# Side-chain preferences of a minibinder against a DUF6086 family protein

The target was a DUF6086 family protein from Actinocorallia, or possibly one domain of it. Its binding site was formed mainly by helices, with a few loop residues, and the binder was a 73-residue minibinder. All structures and binding effects described here were predicted by computation, and none was measured in a laboratory.

Target sequence: MTWPADRIRWISVYFEHQGKTLWNPSTGLGRWYAALADAAAEVVQAPTGLTANDDDTYTVDLTALQVFTEKLRRSFFRTQNPLVHALIEAPLLISLVMLERGGIEPAPATEREAALLNKLEEYSRHMVAEP

Starting binder sequence: MTKKERLERALRLVRAVRNPHIARYVPGAADPLEEFIRALENGDEIDEEDERFVLTLVDALSEALEKYGNSPN

Predicted complex (target, then binder):
Amino acid sequence: MTWPADRIRWISVYFEHQGKTLWNPSTGLGRWYAALADAAAEVVQAPTGLTANDDDTYTVDLTALQVFTEKLRRSFFRTQNPLVHALIEAPLLISLVMLERGGIEPAPATEREAALLNKLEEYSRHMVAEP
Amino acid sequence: MTKKERLERALRLVRAVRNPHIARYVPGAADPLEEFIRALENGDEIDEEDERFVLTLVDALSEALEKYGNSPN
């Protein structure tokens, strides 16, 4: 059995910044995140910073992602609507983990934000980032 | 899009978000989504920004479901 020079990616995509893999999810999960993030970007009126490439990768502009993520975080804590929270929690937390891996720490959590942002460590443990 | 078509899309999404492979990305969305559908059917007043978030993201999820199927692997 021969193994290709790179790993065989059965059904996965790569979110990358300047050659560093920030997140390597399944194709389905990655595409769902990107679709939700792009839809949320329309609402918050800021681009996600995600660019889909032809080779199962997304190029991540961390400056744009930071602005988008800050606006999404603000929107999350502006409402108590449980459906809005259910729809944007994962895009928000995934974006924060990718920013942190790119060297951009999230703003400190206020007391109100602590319950949600305490989930970042759990998300990070499940977010594979193998090259 | 007609009211009937919108409800049919939303009901398919309720089933999809209960799938364990999808539910982990929109945790706990099924019951709130059903409640939102009922609010639309009744003509209930919904906060404008909340409605925009929901309709935009539900459309995106529905499109992703049709385009990529139920394989979020």

Initially, binder helix 3 lay along a largely nonpolar surface running from target W32 to V43, while helix 2 reached target L29, W32, P82 and L83. In each round a script changed several binder residues of the best design so far, called the reference. Because the changes came in groups, explanations of their individual effects are inferences.

## The helical face and its rim

Round 1 made Y25→L + L33→M + T56→V. Y25 had rested on target L29, L33 on target L83, and T56 on target A39 and V43. Predicted affinity rose, and the variant became the reference. L25 formed a backbone hydrogen bond with target W32, M33 stayed on target L83, and V56 added target E42 to its neighbours. Binder V26 gained target A86, while I22 lost target W32. Replacing threonine's hydroxyl with a methyl group plausibly suited the nonpolar surface beneath position 56.

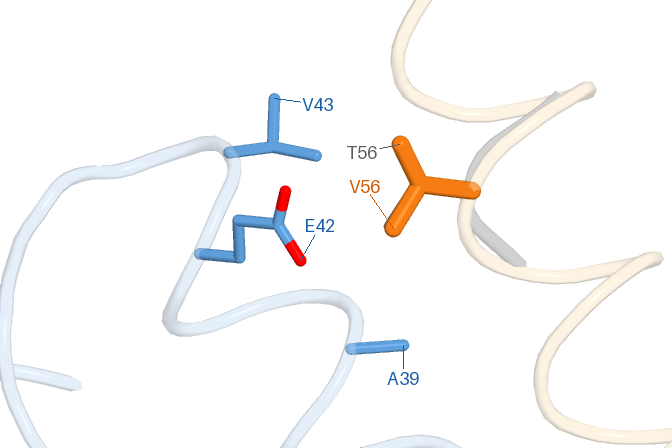
T56→V is shown beside target A39, E42 and V43, with the old side chain gray, the new one orange and target residues blue. These views use one predicted model apiece and draw its polar contacts as dashes; the discussion ignores those that don't recur across predictions.

Round 2 tested L25→I + D50→V + P72→R. L25 had held its backbone hydrogen bond, and P72 had no stable partner. D50 had made a salt bridge to target R78 and a hydrogen bond to T79, and lay against N81 and V84. The changes were predicted to weaken binding and were dropped. I25 packed against target W32 without the hydrogen bond, R72 stayed free, and binder F53 and V54 lost target A40 and L87, respectively. V50 retained the packing but neither polar interaction, a likely part of the cost.

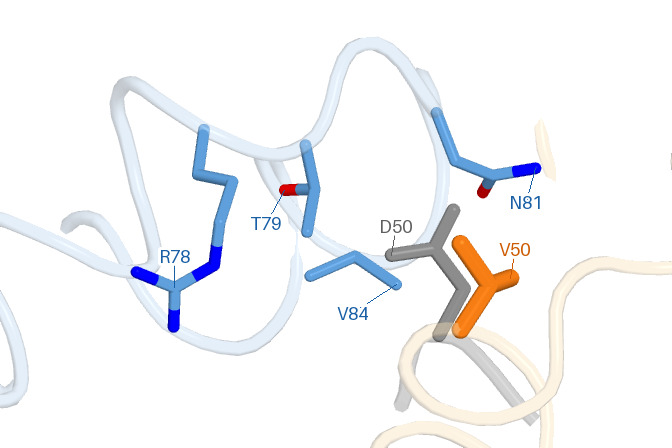
D50→V is shown with target R78, T79, N81 and V84.

Round 3 combined P32→A + L57→P + A60→S. P32 had sat on target P82 and L83, L57 had covered target L36, A39, A40 and L87, and A60 had grazed target A35 and A39. Predicted affinity fell sharply, and no reliable binding mode emerged. Proline at 57 was the main suspect, since it removes a broad hydrophobic contact and interrupts a helix's backbone hydrogen bonding.

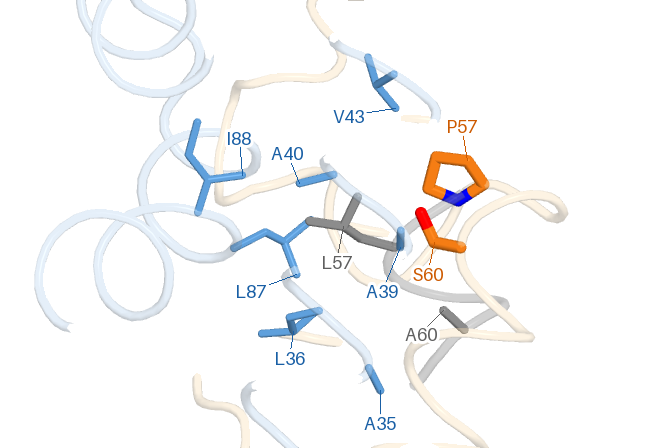
L57→P and A60→S are overlaid on the earlier design's pose, near target A35, L36, A39, A40 and L87.

Round 4 introduced V26→E + S71→F. V26 had leaned on target A86 and L87, whereas the loop residue S71 had no lasting contact. The pair was predicted to weaken binding greatly. E26 found no steady partner, although binder F71 and V17 reached target W32. A carboxylate was probably ill suited to the nonpolar patch that valine had covered.

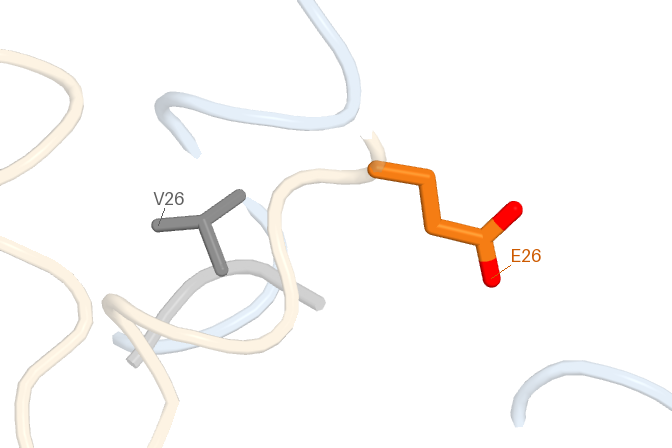
V26→E is shown with the old binder overlaid on the new pose and no target residue near enough to draw.

Round 5 made L25→A + Y68→H, at residues that had hydrogen bonded to target W32 and lain against target R31, respectively. Predicted affinity was essentially unchanged, and the reference was retained. Both contacts survived, probably because a backbone bond does not need leucine's side chain and histidine still offers a flat ring to arginine.

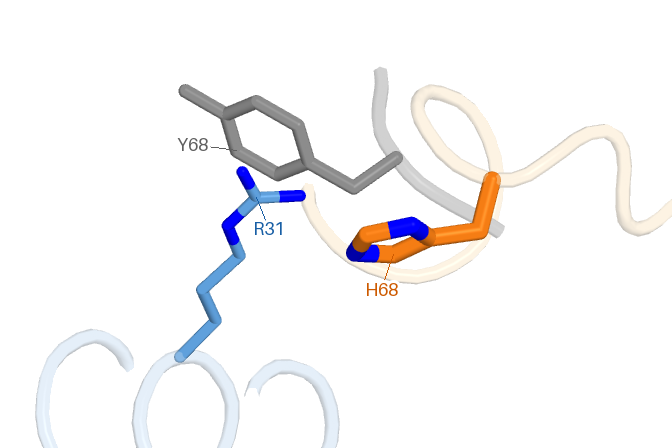
Y68→H is shown beside target R31.

## The target surface from S75 to L87

Round 6 paired E49→I + V54→Y. E49 had hydrogen bonded to target S75 and formed a salt bridge with R78, and V54 had touched target L83 and L87. Predicted affinity dropped steeply, and the binder could not be placed with confidence. Isoleucine could make neither polar interaction, and tyrosine may have been too bulky for valine's place.

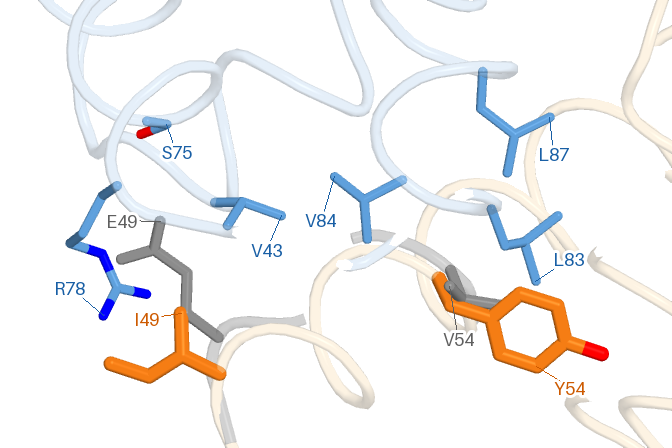
V54→Y and E49→I are shown with target V43, S75, R78, L83, V84 and L87.

In round 7, D50→L + N70→M replaced the aspartate that engaged target R78, T79, N81 and V84, and a loop residue with no steady contact. This was predicted to weaken binding severely, leaving the complex poorly defined. As in round 2, the loss of a polar partner for the target loop offered a likely explanation.

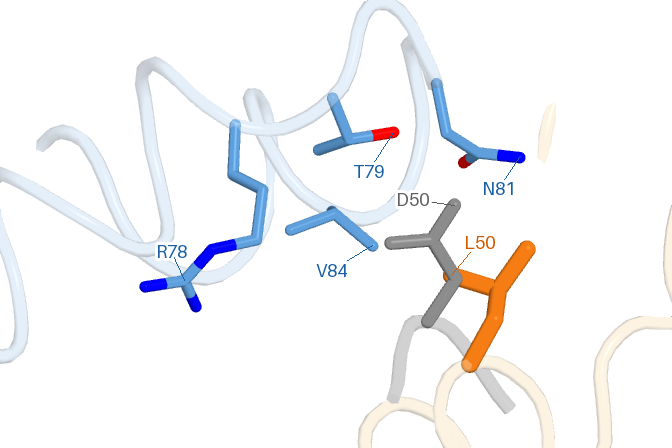
D50→L is shown with target R78, T79, N81 and V84.

Round 8 tried F36→V + L57→W + N73→L. F36 had rested on target L83, L57 had bridged target L36, A39, A40 and L87, and N73 had been free. A large fall in predicted affinity followed, with no dependable pose. Tryptophan may have overfilled the space at 57, while valine offered less cover for target L83.

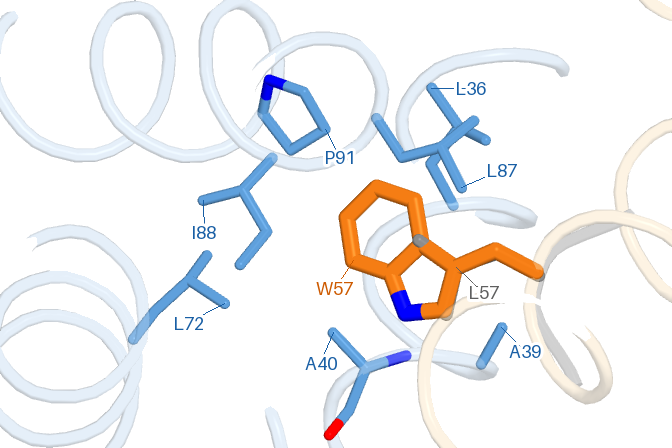
L57→W is shown among target L36, A39, A40, L72, L87, I88 and P91.

Round 9 made M33→I + N70→T. M33 had touched target L83, and N70 had no regular partner. The changes were predicted to strengthen binding and were carried forward in a new reference. I33 kept the same contact, T70 remained free, and binder R52 gained a salt bridge to target E42. The contacts of the changed residues did not explain the gain.

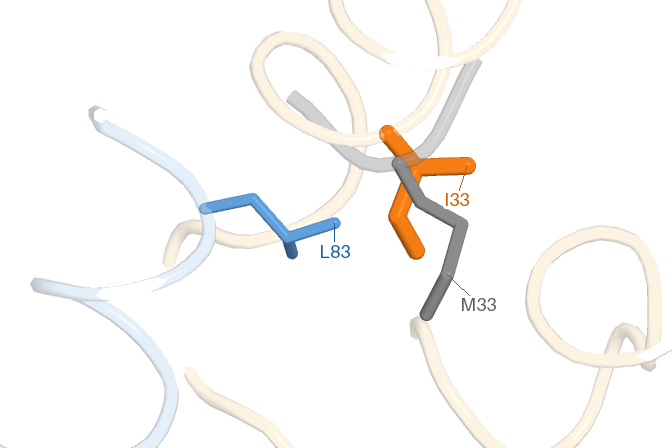
M33→I is shown beside target L83.

Round 10 tested V26→Q + D50→M. V26 had covered target A86 and L87, and D50, no longer paired with target R78, still bonded to T79 beside N81 and V84. Predicted affinity fell far below the reference, and no trustworthy arrangement was found. Each change reversed the local chemistry, putting an amide on a nonpolar patch and a hydrophobic chain at a hydrogen-bonding position, so either could have been responsible.

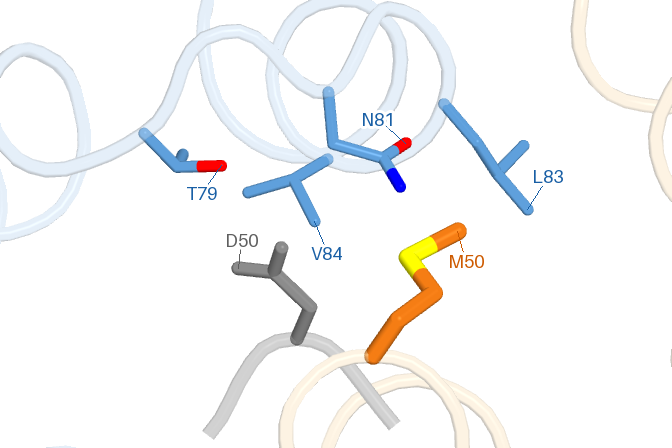
D50→M is shown with target T79, N81, L83 and V84.

## Helix 3 and its neighbours

Round 11 combined F53→L + A64→Q + Y68→D. F53 had nestled among target A40, V43, V44, L72, S75, V84 and I88. A64 had brushed target A35, and Y68 had lain on target R31. The set was predicted to weaken binding. L53 reached only target V43, suggesting that leucine could not fill the ring's pocket. Q64 met target R31 and W32, but D68 lost contact despite its complementary charge. The bonds from binder L25 to target W32 and binder R52 to target E42 also disappeared.

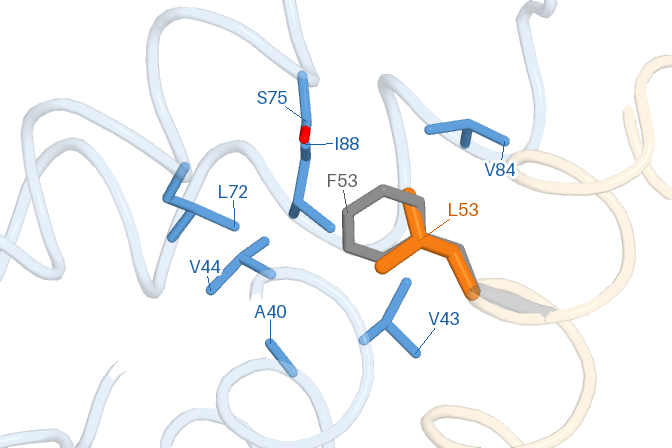
F53→L is shown among target A40, V43, V44, L72, S75, V84 and I88.

Round 12 made V58→I + A60→V + L61→M. V58 had touched target L87, A60 had skimmed target A35 and A39, and L61 had rested on target L36. Predicted affinity fell markedly. V60 pressed against both alanines and M61 added target L87, but I58 scarcely reached it, and the bonds from binder L25 and R52 were again lost. The extra bulk may have kept the helix from seating closely.

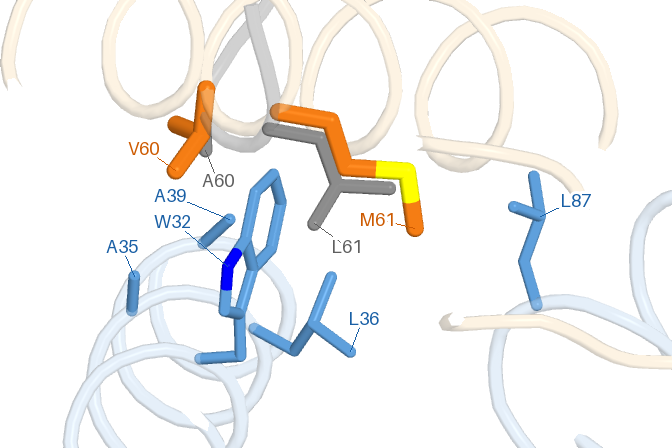
L61→M and A60→V are shown with target W32, A35, L36, A39 and L87.

Round 13 introduced P32→E + F36→Y + L61→D. P32 had contacted target P82 and L83, F36 target L83, and L61 target L36. The changes were predicted to weaken binding substantially. E32 kept only target P82, Y36 added target N81, and D61 exchanged its packing for a hydrogen bond to target W32. Binder D47 and D50 gained salt bridges to target R78, while binder L25, V26 and V56 each lost a contact. The new polar bonds apparently did not repay placing charges against hydrophobic surface.

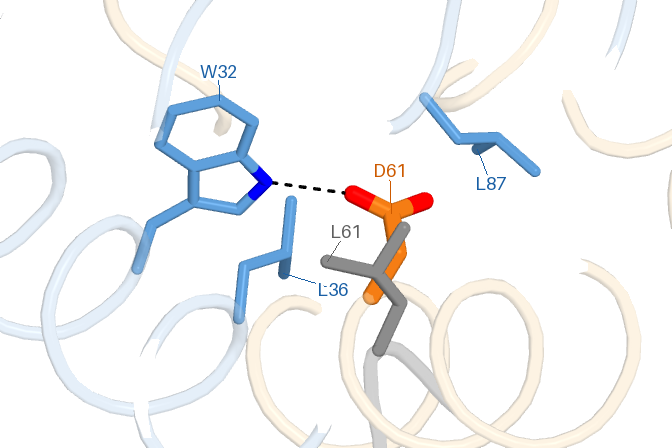
L61→D is shown with target W32, L36 and L87.

## Around target W32 and the T79 loop

Round 14 tried V26→I + E35→D + A64→Y. V26 had lain on target A86 and L87, while E35 and A64 had only grazed target P82 and A35, respectively. Predicted affinity held roughly level, so the reference stood. I26 preserved valine's contacts, and D35 had none. Y64 bonded to the backbone of target G28 and packed against R31 and W32, the last also reached by binder L25 and P27. This edge seemed to accommodate a large ring without a net benefit.

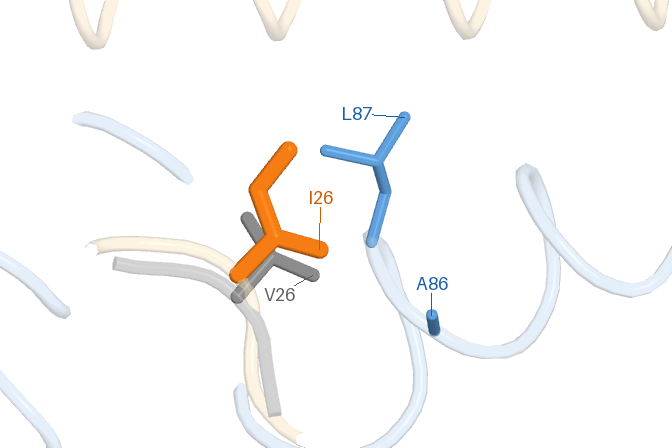
V26→I is shown beside target A86 and L87.

Round 15 made L7→I + L25→N + I33→M. L7, in helix 1, had no steady contact, L25 had its backbone bond to target W32, and I33 touched target L83. Predicted affinity rose, and this variant became the reference. I7 stayed free, M33 remained on target L83, and N25 settled against target L29, W32 and A90. Binder H21 gained target S26 and L29, and I22 gained target G28. Meanwhile, binder V26 left target A86 and L87, and E49 lost its bond to target S75. Helix 2 appeared to have resettled, perhaps favorably, although no single change could be credited.

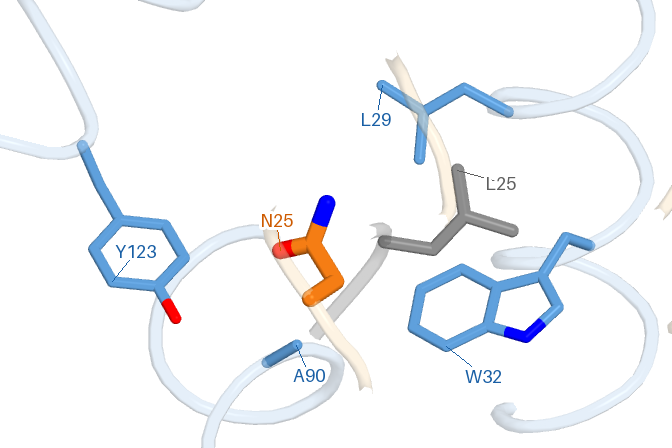
L25→N is shown with the old binder overlaid on the new pose, near target L29, W32, A90 and Y123.

Round 16 tested R24→S + D50→M + Y68→A. R24 had barely reached target H126, D50 had bonded to target T79 beside N81 and V84, and Y68 had covered target G28 and R31. The set was predicted to weaken binding heavily, and the binder's position became uncertain. Losing both the hydrogen bond and the ring probably loosened helix 3 at its two ends.

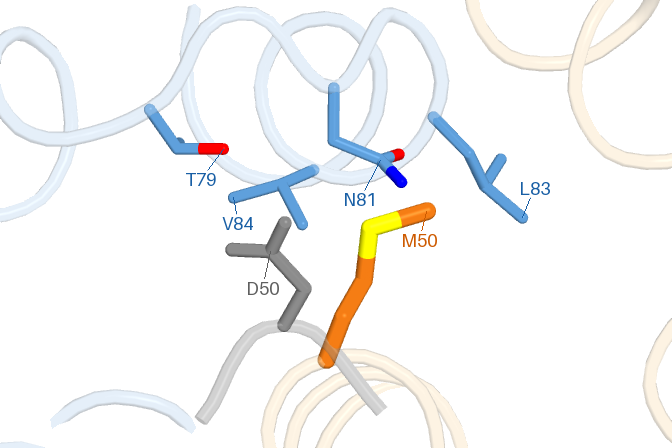
D50→M is overlaid on the earlier design's pose, with target T79, N81, L83 and V84.

Round 17 combined D50→R + A64→N + L65→Y. D50 had held the same loop contacts, A64 had packed against target W32, and L65 had just brushed it. Predicted affinity fell drastically, with no credible pose. Arginine could have been too long for aspartate's place or been repelled by target R78, and the other changes may have crowded target W32.

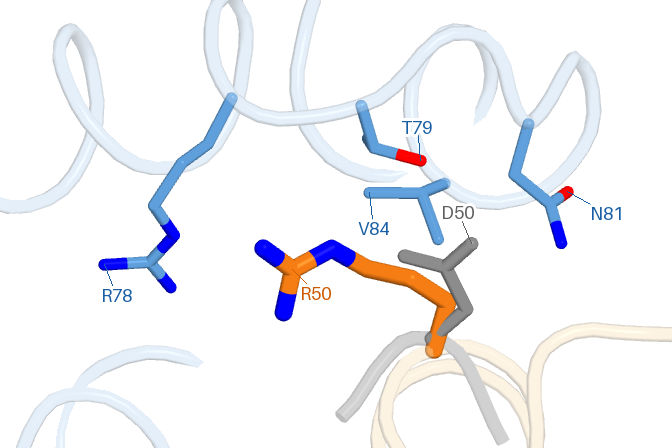
D50→R is shown with target R78, T79, N81 and V84.

## The resulting interface

The best design came from round 15 and differed from the start by L7→I + Y25→N + L33→M + T56→V + N70→T. Its predicted affinity was far higher, and its interface was modelled with confidence. In that model, binder V26 lay on target W32, and the terminal N73 touched target I11 and made backbone hydrogen bonds with T27 and G28.

Final binder sequence: MTKKERIERALRLVRAVRNPHIARNVPGAADPMEEFIRALENGDEIDEEDERFVLVLVDALSEALEKYGTSPN

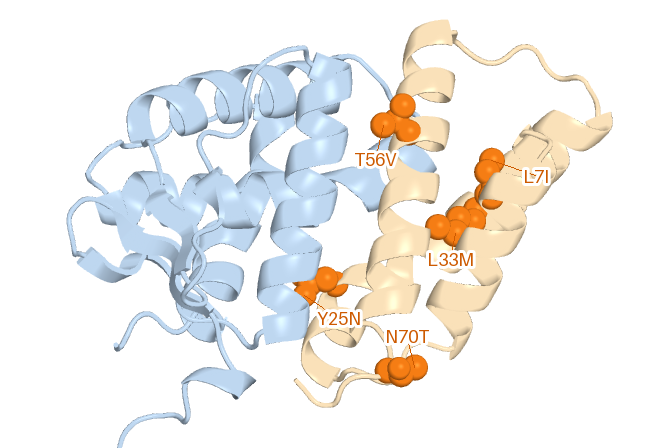
The whole final complex is shown with the target pale blue, the binder pale orange and side chains that differ from the start as orange spheres.

The predictions favored a closely fitted hydrophobic face on binder helix 3. Phenylalanine at 53 filled the pocket around target V44, L72 and I88, flanked by valines at 54, 56 and 58, leucines at 57 and 61, and a small alanine at 60. At the ends of this face, they favored aspartate at 50, bonded to target T79, and a ring at 68 against target R31. Every variant lacking D50 had lower predicted affinity, although each carried other changes too.

On helix 2, the predictions favored P32, F36 and a nonpolar residue at 33 over target L83, with no clear preference between methionine and isoleucine. Valine or isoleucine suited position 26, and the more tolerant position 25 held asparagine in the best design. The predictions argued against charged or polar residues at 26 and 61, proline at 57, a smaller residue at 53 and added bulk along the middle of helix 3, even where such changes created new contacts.